Biochemist: Which surface of the target does this binder cover?

Structural biologist: Mostly neighboring helices, plus the loops between them. Aromatic side chains sit there among acidic and basic ones, so packing, hydrogen bonds and charge all matter. The target is G protein alpha 15, a Gq-class subunit from a bony fish, and the chain shown may be only one domain of it.

Biochemist: The binder is a nanobody, and I number both chains sequentially as shown. Here are the starting sequences.

Target: MTESAIIIFWPSIFSSGTGESGKTTFIRQMRIIHGRGFSEEERRTFAKCIFQNIVTAMKAMTGAMTTLRIPYHNPENEMYATWLRDVNTVQVSQLERGYVDGIRRLWADSGIRACYSRRCEYQLLDSTEYYMSNLDRISAPDYIPTEQDVLRVRFPTTGIHDYSFTINKI
Starting nanobody: QVQLVESGGGLVQVGGSLRLSCVVSGSLFSLAEIGWYRQAPGKRREMVADIWGLDRTDYAGSVKGRFTISRDNAKKTSYLQMNNVKPEDTGVYYCRLAHNGDYWGQGTQVTVSS

Co-folded model of the target and the binder:
């Protein structure tokens, strides 16, 4: 039994906002419907996007600190926020140890946590707390994305990404 | 246009001291990862010291305790203080910046003589 499928991620499926538990990404539905997960090789292809999601999420919160006028608890973290906003997110291919250190410090800042609690007032990836809570594991040198890591990934609304899926059928 | 210019190399006697400088332009410098690497003739380029974040540093085992990496954010300059130099420290020393890419200087020659 063999059936081949090409999975195309449309911008509209990835532009949905809040990360409600009832919202369904195309990737999660494909896993449920077909009863098989991603192979290790397939999961590895998502690592770059996961890293970019982490950078995007922290950049969104640092931007919201400005627009919502929330001060950093530790003033030194404004330097990290400025530096992170200078990072070219689309060119991130790995989490450099400087990025990891900066993101960890920012996530621990009570000003950032207050900004996170007000996330309904701005645009923030719904995977933010998940990735930030797993930052040490995700930033490890030989990181391989888990299925949960992959299911949480969000793609740019202006991009289309092809992921091939072979479904065997008799 | 990111540019890194090393200086301060030259001839130094065994047991002596030398300070290398790396001036960075065209990139954000504060908190970025700055590294010093060296290459002896016929050998691969090896890490000597790295600095990143506010005060995080790392050193190759062969230079730990003898070399010190530092930086001055106002001058966008990294320094490598080389103390108690040994003949095996001879080589071309390169500065590296890792921020929105991977950038290298042209190198400065250090020669340790007896």
């Amino acid at each position: 039994m063999t059936e081949s499928a090409i999975i195309i991620f449309w911008p509209s499926i990835f532009s949905s906002g809040t990360g409600e538990s009832g919202k369904t990404t195309f990737i999660r539905q494909m896993r449920i419907i077909h009863g098989r997960g991603f192979s290790e090789e397939e999961r590895r292809t998502f690592a770059k996007c996961i890293f970019q999601n982490i950078v995007t999420a922290m950049k969104a919160m640092t931007g919201a600190m400005t627009t919502l006028r929330i001060p950093y608890h530790n003033p030194e973290n404004e330097m990290y926020a400025t530096w992170l906003r200078d990072v070219n997110t689309v060119q991130v291919s790995q989490l450099e140890r400087g990025y990891v250190d900066g993101i960890r410090r920012l996530w621990a800042d009570s000003g950032i946590r207050a900004c996170y609690s007000r996330r309904c007032e701005y645009q923030l990836l719904d995977s933010t707390e998940y990735y930030m809570s797993n930052l040490d594991r995700i930033s490890a040198p030989d990181y391989i994305p888990t299925e949960q890591d992959v299911l949480r990934v969000r793609f740019p609304t202006t991009g289309i990404h092809d992921y091939s899926f072979t479904i065997n059928k008799i | 246009q990111v540019q890194l210019v090393e200086s301060g190399g030259g001839l130094v006697q065994v047991g002596g001291s030398l300070r290398l400088s790396c001036v960075v332009s065209g990139s954000l410098f504060s908190l970025a990862e700055i590294g010093w690497y060296r290459q002896a003739p016929g050998k691969r380029r090896e890490m000597v010291a790295d600095i990143w974040g506010l005060d995080r540093t790392d050193y190759a085992g062969s230079v730990k305790g003898r070399f010190t990496i530092s930086r001055d954010n106002a001058k966008k300059t990294s320094y490598l203080q080389m103390n108690n130099v040994k003949p095996e420290d001879t080589g071309v020393y390169y500065c590296r910046l890792a921020h929105n890419g991977d950038y290298w200087g042209q190198g400065t020659q250090v020669t340790v003589s007896s």

Structural biologist: One caution: the structures and the verdicts on binding are all computed, and no experiment stands behind them.

Biochemist: The first candidate changes aspartate 58 to glutamate, in CDR2. The aspartate only grazes the target's Arg97. Does the substitution leave predicted binding intact?

Structural biologist: Yes, essentially untouched, so the baseline stays. Glu58 forms a salt bridge with Arg97, and the binder's Arg96 forms one with the target's Glu96. The backbone of Asn100 also hydrogen-bonds to Tyr99. The longer acid probably just reaches Arg97 better, without a predicted gain.

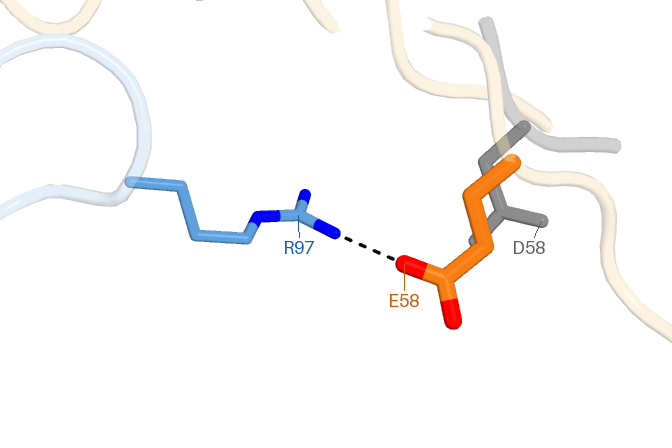
Aspartate 58 to glutamate beside the target's Arg97, with the old side chain gray, the new one orange and the target blue. Only one of the repeated predictions is pictured each time, with dashes for its possible hydrogen bonds; only those that persist from model to model count as bonds in the text.

Biochemist: Next, three substitutions together: leucine 28 to arginine, glutamate 33 to aspartate and tryptophan 52 to aspartate. Leu28 rests on the target's Trp83 and Asp86. Glu33 has a salt bridge with Arg97 but sits near the like charge of Glu96, and Trp52 lies against Arg97. Does predicted binding survive intact?

Structural biologist: No, it is expected to weaken greatly, and the baseline stays. The model settles on no trustworthy placement, so there are no new contacts to read. Losing the large aromatic surface at 52 may contribute, but the three changes can't be separated.

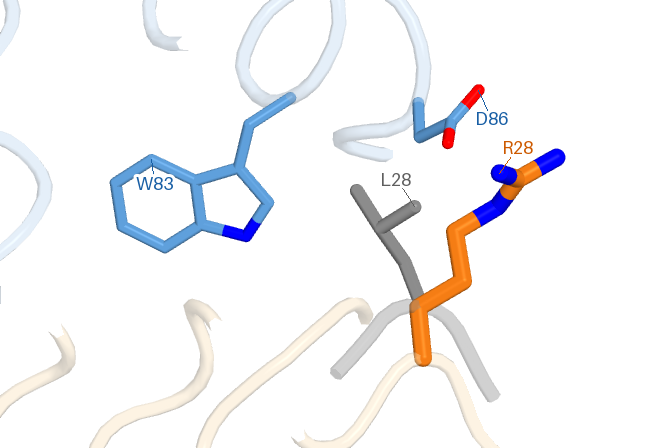
Leucine 28 to arginine, near the target's Trp83 and Asp86.

Biochemist: Now leucine 31 to threonine, in CDR1. The leucine packs against the target's Met79, Tyr80 and Trp83. Does this undermine what the baseline already does well in the model?

Structural biologist: Yes, predicted binding is worse, and leucine 31 stays. Thr31 still rests on Met79 and Tyr80 but loses Trp83. A smaller, more polar side chain likely offers that aromatic ring less.

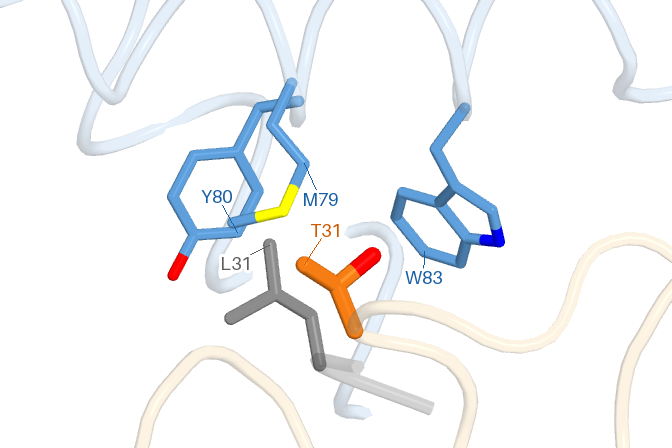
Leucine 31 to threonine, near the target's Met79, Tyr80 and Trp83.

Biochemist: Leucine 28 to alanine, alone this time. The leucine covers Trp83 and Asp86. Does that leave predicted binding intact?

Structural biologist: Yes, with little change either way, so the baseline is kept. Ala28 still touches Trp83 but not Asp86. His99 trades its hydrogen bond to Trp83 for one to Tyr99, and the backbone of Asn100 also bonds to Tyr99. Those new bonds may offset the smaller side chain.

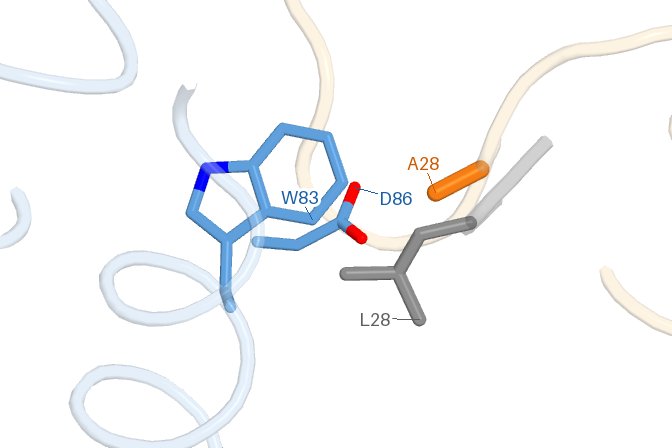
Leucine 28 to alanine, near the target's Trp83 and Asp86.

Biochemist: Glycine 53 to aspartate, in CDR2. The glycine lightly brushes the target's Tyr80 and Asp101. Does predicted binding survive intact?

Structural biologist: No, it weakens in the prediction, and glycine 53 stays. Asp53 hydrogen-bonds to Tyr80 and lies against both residues, while Trp52 gains a hydrogen bond to Asp101 and the backbone of Asn100 one to Tyr99. But Leu54 loses its packing and backbone hydrogen bond to Tyr80. The new acid also sits close to Asp101, where like charges probably repel.

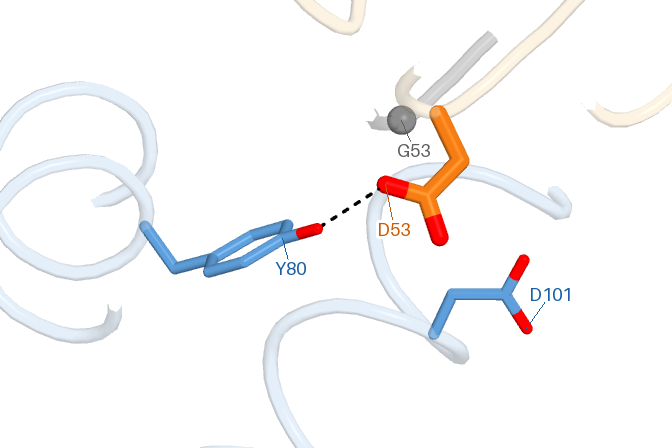
Glycine 53 to aspartate, near the target's Tyr80 and Asp101.

Biochemist: Asparagine 100 to leucine, in CDR3. The asparagine side chain hydrogen-bonds to the backbone of the target's Asp86 and Asn88, and packs on Val87 and Asn88. Does the substitution undermine what the baseline does well?

Structural biologist: Yes, the model rates it worse, and asparagine 100 stays. Leu100 turns to Gln91 and Val92, with a backbone hydrogen bond to Glu96. His99 loses its hydrogen bonds to Trp83 and Asp86, though it now rests on Tyr99. Leucine's side chain cannot make asparagine's hydrogen bonds, which probably explains much of the drop.

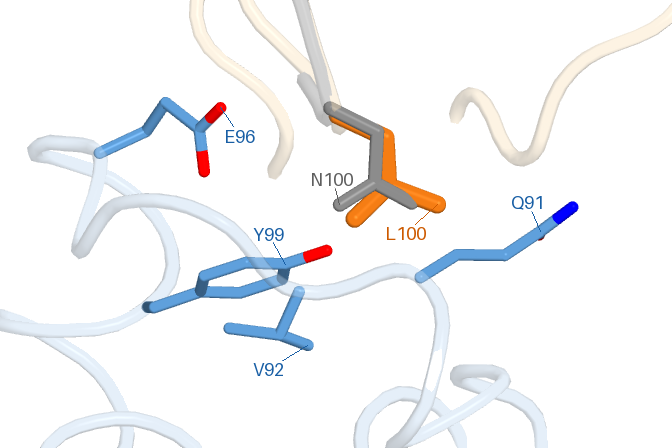
Asparagine 100 to leucine, with the old binder laid onto the new pose, near the target's Gln91, Val92, Glu96 and Tyr99.

Biochemist: Another trio: tryptophan 52 to methionine, arginine 56 to threonine and asparagine 100 to histidine. Trp52 lies on Arg97, Arg56 has a salt bridge with Asp101, and Asn100 holds the backbone bonds we just discussed. Is predicted binding left intact?

Structural biologist: No, it is badly impaired, and none of the three is kept. Without a pose worth trusting, the new contacts are unknown. The trio removes an aromatic and a positive charge, yet the blame can't be assigned to either.

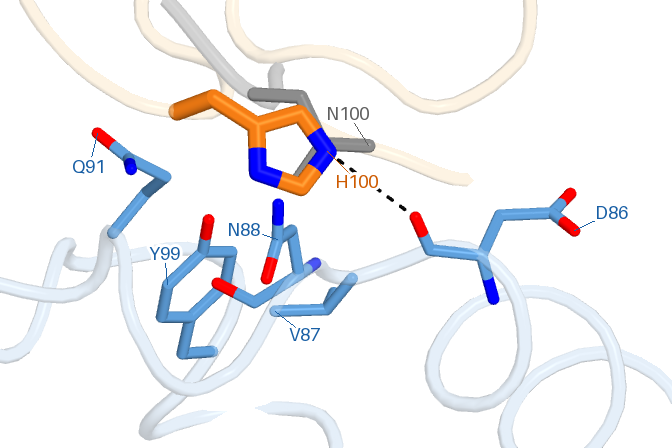
Asparagine 100 to histidine, near the target's Asp86, Val87, Asn88, Gln91 and Tyr99.

Biochemist: Leucine 28 to isoleucine, arginine 56 to threonine and aspartate 102 to glutamate. Leu28 touches Trp83 and Asp86, Arg56 pairs with Asp101, and Asp102 has no lasting contact. Does predicted binding survive intact?

Structural biologist: Yes, intact but no better, so the baseline stands. Ile28 keeps only Asp86, while Thr56 and Glu102 hold nothing steadily. Elsewhere, Glu33 hydrogen-bonds to the backbone of Arg97, Trp52 rests on Asp101, and the binder's Arg96 pairs with the target's Glu96. These gains may compensate for the lost salt bridge at 56.

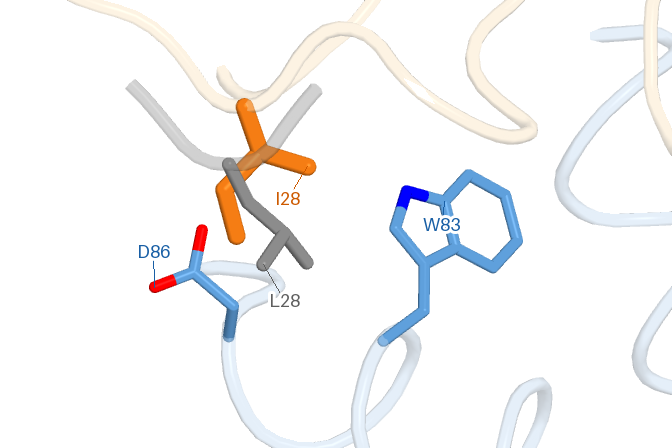
Leucine 28 to isoleucine, near the target's Trp83 and Asp86.

Biochemist: Leucine 54 to glutamine, in CDR2. The leucine packs on the target's Glu76 and Tyr80, and its backbone hydrogen-bonds to Tyr80. Does this undermine the baseline's predicted strengths?

Structural biologist: No, it keeps pace, and the baseline is unchanged. Gln54 rests on Met79 instead, and the backbone of Asn100 gains a hydrogen bond to Tyr99. An uncharged polar side chain seems tolerable here.

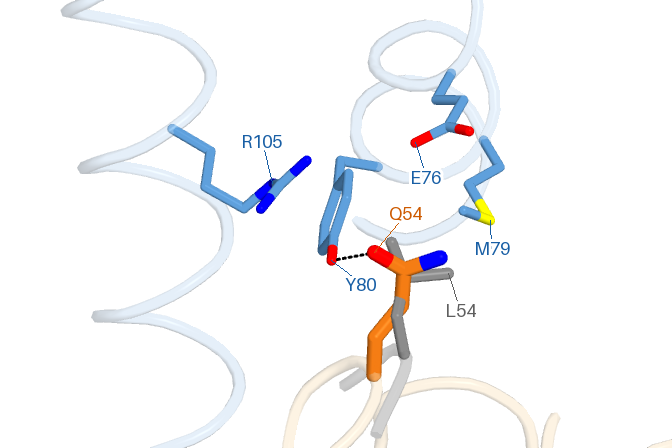
Leucine 54 to glutamine, near the target's Glu76, Met79, Tyr80 and Arg105.

Biochemist: Leucine 31 to phenylalanine, leucine 54 to proline and asparagine 100 to proline. Leu31 covers Met79, Tyr80 and Trp83; Leu54 and Asn100 have the contacts already described. Is predicted binding left intact?

Structural biologist: No, it falls steeply, and all three are dropped. The model gives no dependable pose. Proline at 100 cannot supply asparagine's side-chain hydrogen bonds, a likely handicap, though the shares remain unknown.

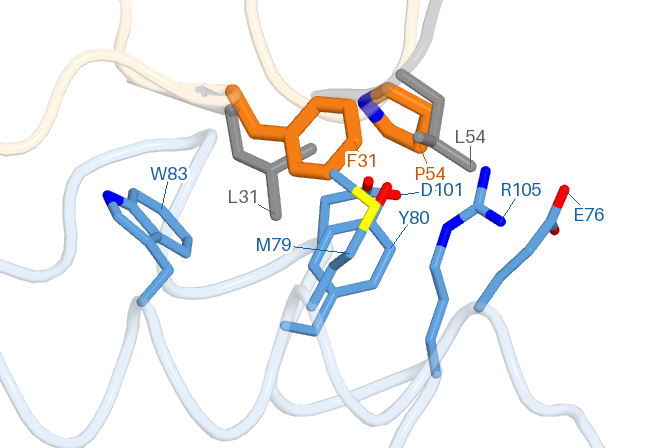
Leucine 54 to proline and leucine 31 to phenylalanine, laid onto the earlier design's pose, near the target's Glu76, Met79, Tyr80, Trp83, Asp101 and Arg105.

Biochemist: Alanine 32 to proline, leucine 54 to glutamate and histidine 99 to leucine. Ala32 skims Trp83, and Leu54 packs on Glu76 and Tyr80. His99 hydrogen-bonds to Trp83 and Asp86 and packs on both, and on Val87. Does predicted binding survive?

Structural biologist: No, it is far weaker in the model, and the baseline stays. Again the placement is too uncertain to read. Leucine at 99 cannot form histidine's side-chain hydrogen bonds, and that may matter, but nothing isolates it.

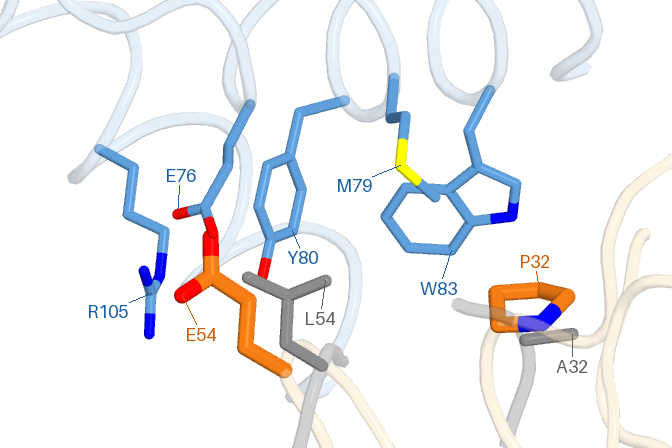
Leucine 54 to glutamate and alanine 32 to proline, laid onto the earlier design's pose, near the target's Glu76, Met79, Tyr80, Trp83 and Arg105.

Biochemist: Leucine 31 to glycine. The leucine packs on Met79, Tyr80 and Trp83. Does removing its side chain undermine what the baseline does well?

Structural biologist: No, it builds on it: predicted binding is better, and glycine 31 joins the baseline. Gly31 merely skims Trp83, and Glu33 no longer sits near the like charge of Glu96. The contacts don't explain the gain, especially as threonine, which kept more packing, did worse.

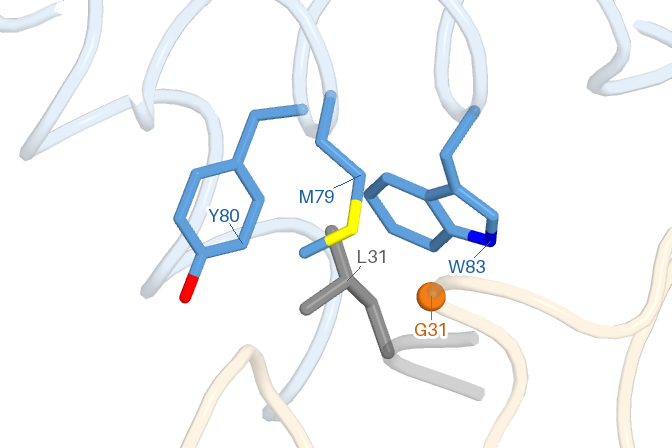
Leucine 31 to glycine, near the target's Met79, Tyr80 and Trp83.

Biochemist: With glycine 31 in place, serine 30 to glycine, leucine 54 to histidine and alanine 98 to lysine. Ser30 grazes Met79 and Trp83. Leu54 packs on Glu76, Met79 and Tyr80, with its backbone bond to Tyr80, and Ala98 has no steady contact. Is predicted binding left intact?

Structural biologist: Yes, and it improves, so all three are carried forward. Lys98 forms a salt bridge with the target's Glu96. His54 hydrogen-bonds to Tyr80, packs on Tyr80 and Arg105, and makes a backbone bond to Asp101. Gly30 still only grazes the target. Asp58 loses a salt bridge with Arg97. The opposite charges at Lys98 and Glu96 plausibly help, but credit belongs to the trio.

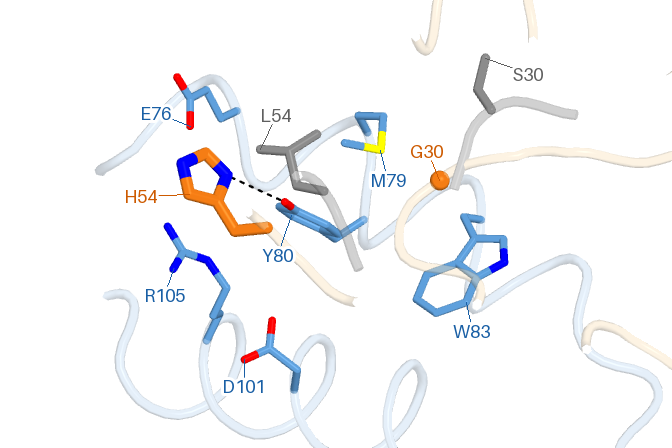
Leucine 54 to histidine and serine 30 to glycine, near the target's Glu76, Met79, Tyr80, Trp83, Asp101 and Arg105.

Biochemist: Glycine 53 to aspartate again, now on the new baseline. The glycine grazes Tyr80, Gly98 and Asp101. Does predicted binding survive?

Structural biologist: No, it weakens greatly, and glycine 53 stays. Asp53 gains a hydrogen bond to Tyr80 and a salt bridge with Arg105, yet it again crowds Asp101. His54 loses its backbone bond to Asp101 and its packing on Arg105, and His99 its hydrogen bond to Tyr99. Repulsion between the acids is the likely common thread.

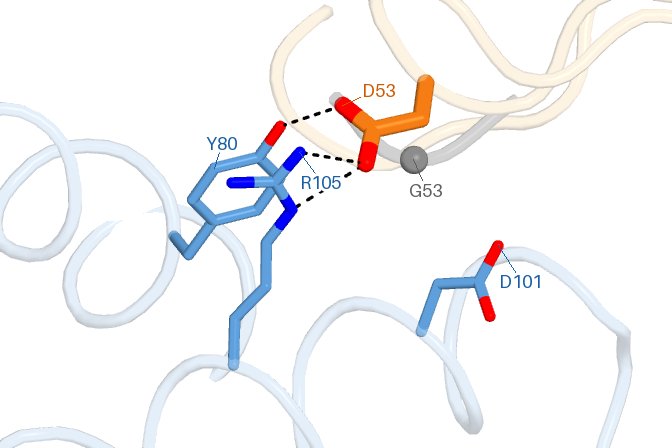
Glycine 53 to aspartate on the later baseline, near the target's Tyr80, Asp101 and Arg105.

Biochemist: Arginine 56 to lysine. The arginine has a salt bridge with Asp101 but lies near the like charge of Arg104. Does this undermine the baseline's predicted strengths?

Structural biologist: No, it builds on them; predicted binding is better, and lysine 56 is kept. Lys56 retains the salt bridge and also packs on Asp101, though Arg105 is now the like charge nearby. His54 loses its side-chain bond to Tyr80, its backbone bond to Asp101 and its packing on Arg105. Keeping a positive charge opposite Asp101 makes sense, but the contacts don't show clearly why lysine beats arginine.

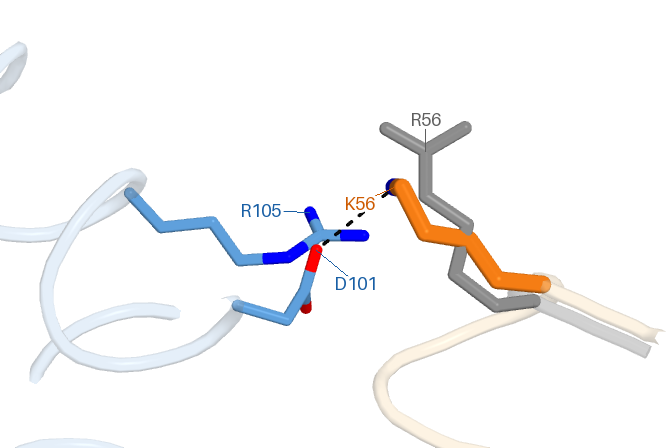
Arginine 56 to lysine, near the target's Asp101 and Arg105.

Biochemist: Phenylalanine 29 to tyrosine, in CDR1. The phenylalanine only skims Trp83. Is predicted binding left intact?

Structural biologist: No, it is severely impaired, and phenylalanine 29 stays. Tyr29 also only skims Trp83, but Leu28 loses its packing on Thr82 and Trp83, and His99 its hydrogen bond to Asp86. The added polar hydroxyl may disturb the neighboring residues, though the contacts don't prove it.

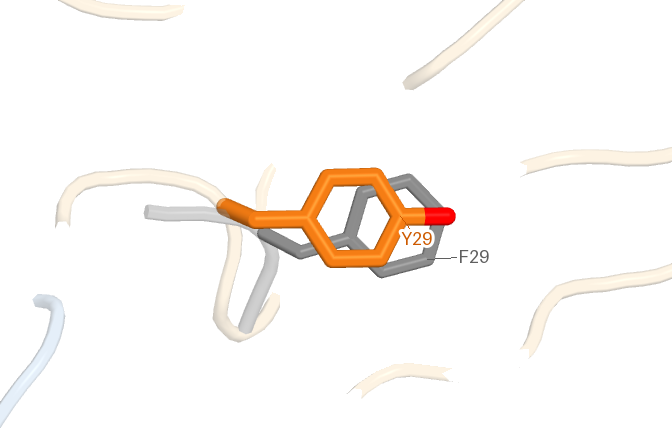
Phenylalanine 29 to tyrosine, with no target residue close enough to be drawn.

Biochemist: Leucine 28 to histidine, phenylalanine 29 to leucine and histidine 54 to arginine. Leu28 packs on Thr82, Trp83 and Asp86, Phe29 skims Trp83, and the backbone of His54 bonds to Tyr80. Does predicted binding survive intact?

Structural biologist: Yes, intact, but without a gain, so the baseline stays. His28 keeps Thr82 and Trp83, and the backbone of Leu29 bonds to Trp83. Arg54 keeps the backbone bond and adds a salt bridge with Glu76, but sits near Arg105. Meanwhile Lys56 loses its packing on Asp101, and His99 loses its hydrogen bond to Asp86 and its packing on Tyr99. Gains and losses may roughly cancel.

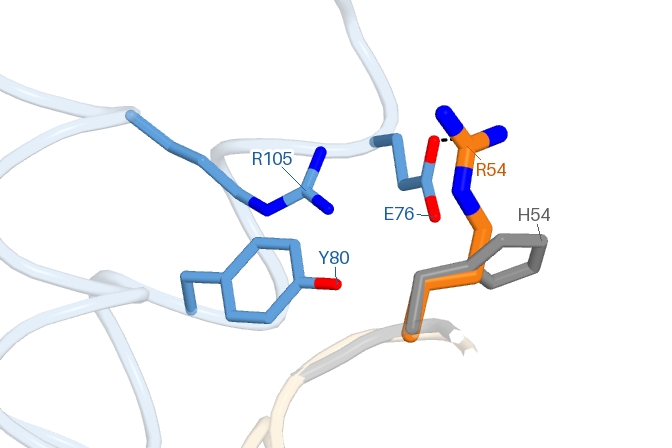
Histidine 54 to arginine, near the target's Glu76, Tyr80 and Arg105.

Biochemist: So which design finishes on top?

Structural biologist: The one with glycine 30, glycine 31, histidine 54, lysine 56 and lysine 98. It is predicted to bind far better than the start, with a confidently modelled interface.

Final nanobody: QVQLVESGGGLVQVGGSLRLSCVVSGSLFGGAEIGWYRQAPGKRREMVADIWGHDKTDYAGSVKGRFTISRDNAKKTSYLQMNNVKPEDTGVYYCRLKHNGDYWGQGTQVTVSS

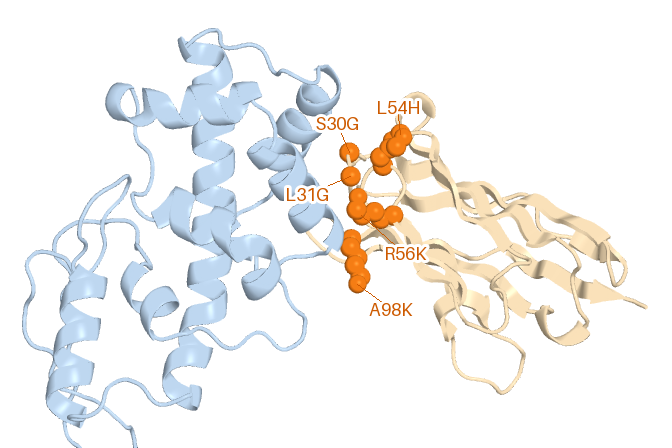
The whole final complex, with the target pale blue, the binder pale orange and the side chains that differ from the start as orange spheres.

Biochemist: What does this target want from a binder?

Structural biologist: The predictions favor acids facing Arg97: Glu33 and Asp50 both form salt bridges with it, and position 58 accepts either acid. They favor a positive charge at 56, opposite Asp101, with lysine ahead of arginine; threonine held level only alongside other changes. Lys98 suits Glu96, though it arrived in a trio.

In CDR3, keep asparagine at 100 for its bonds to the backbone of Asp86 and Asn88; leucine alone was worse. His99 bonds and packs around Trp83, Asp86 and Tyr99, and Trp52 covers Arg97. Replacements at those two appeared only in failed combinations, so keeping them is prudent rather than proven.

Position 31 favors glycine over leucine or threonine, for reasons the contacts leave open. Position 28 tolerates alanine, and position 54 glutamine; histidine at 54 came with a gain, but in company.

Above all, avoid aspartate at 53, beside Asp101, which hurt on both baselines, and tyrosine at 29. Be wary of proline at 32, 54 or 100, seen only in failed trios.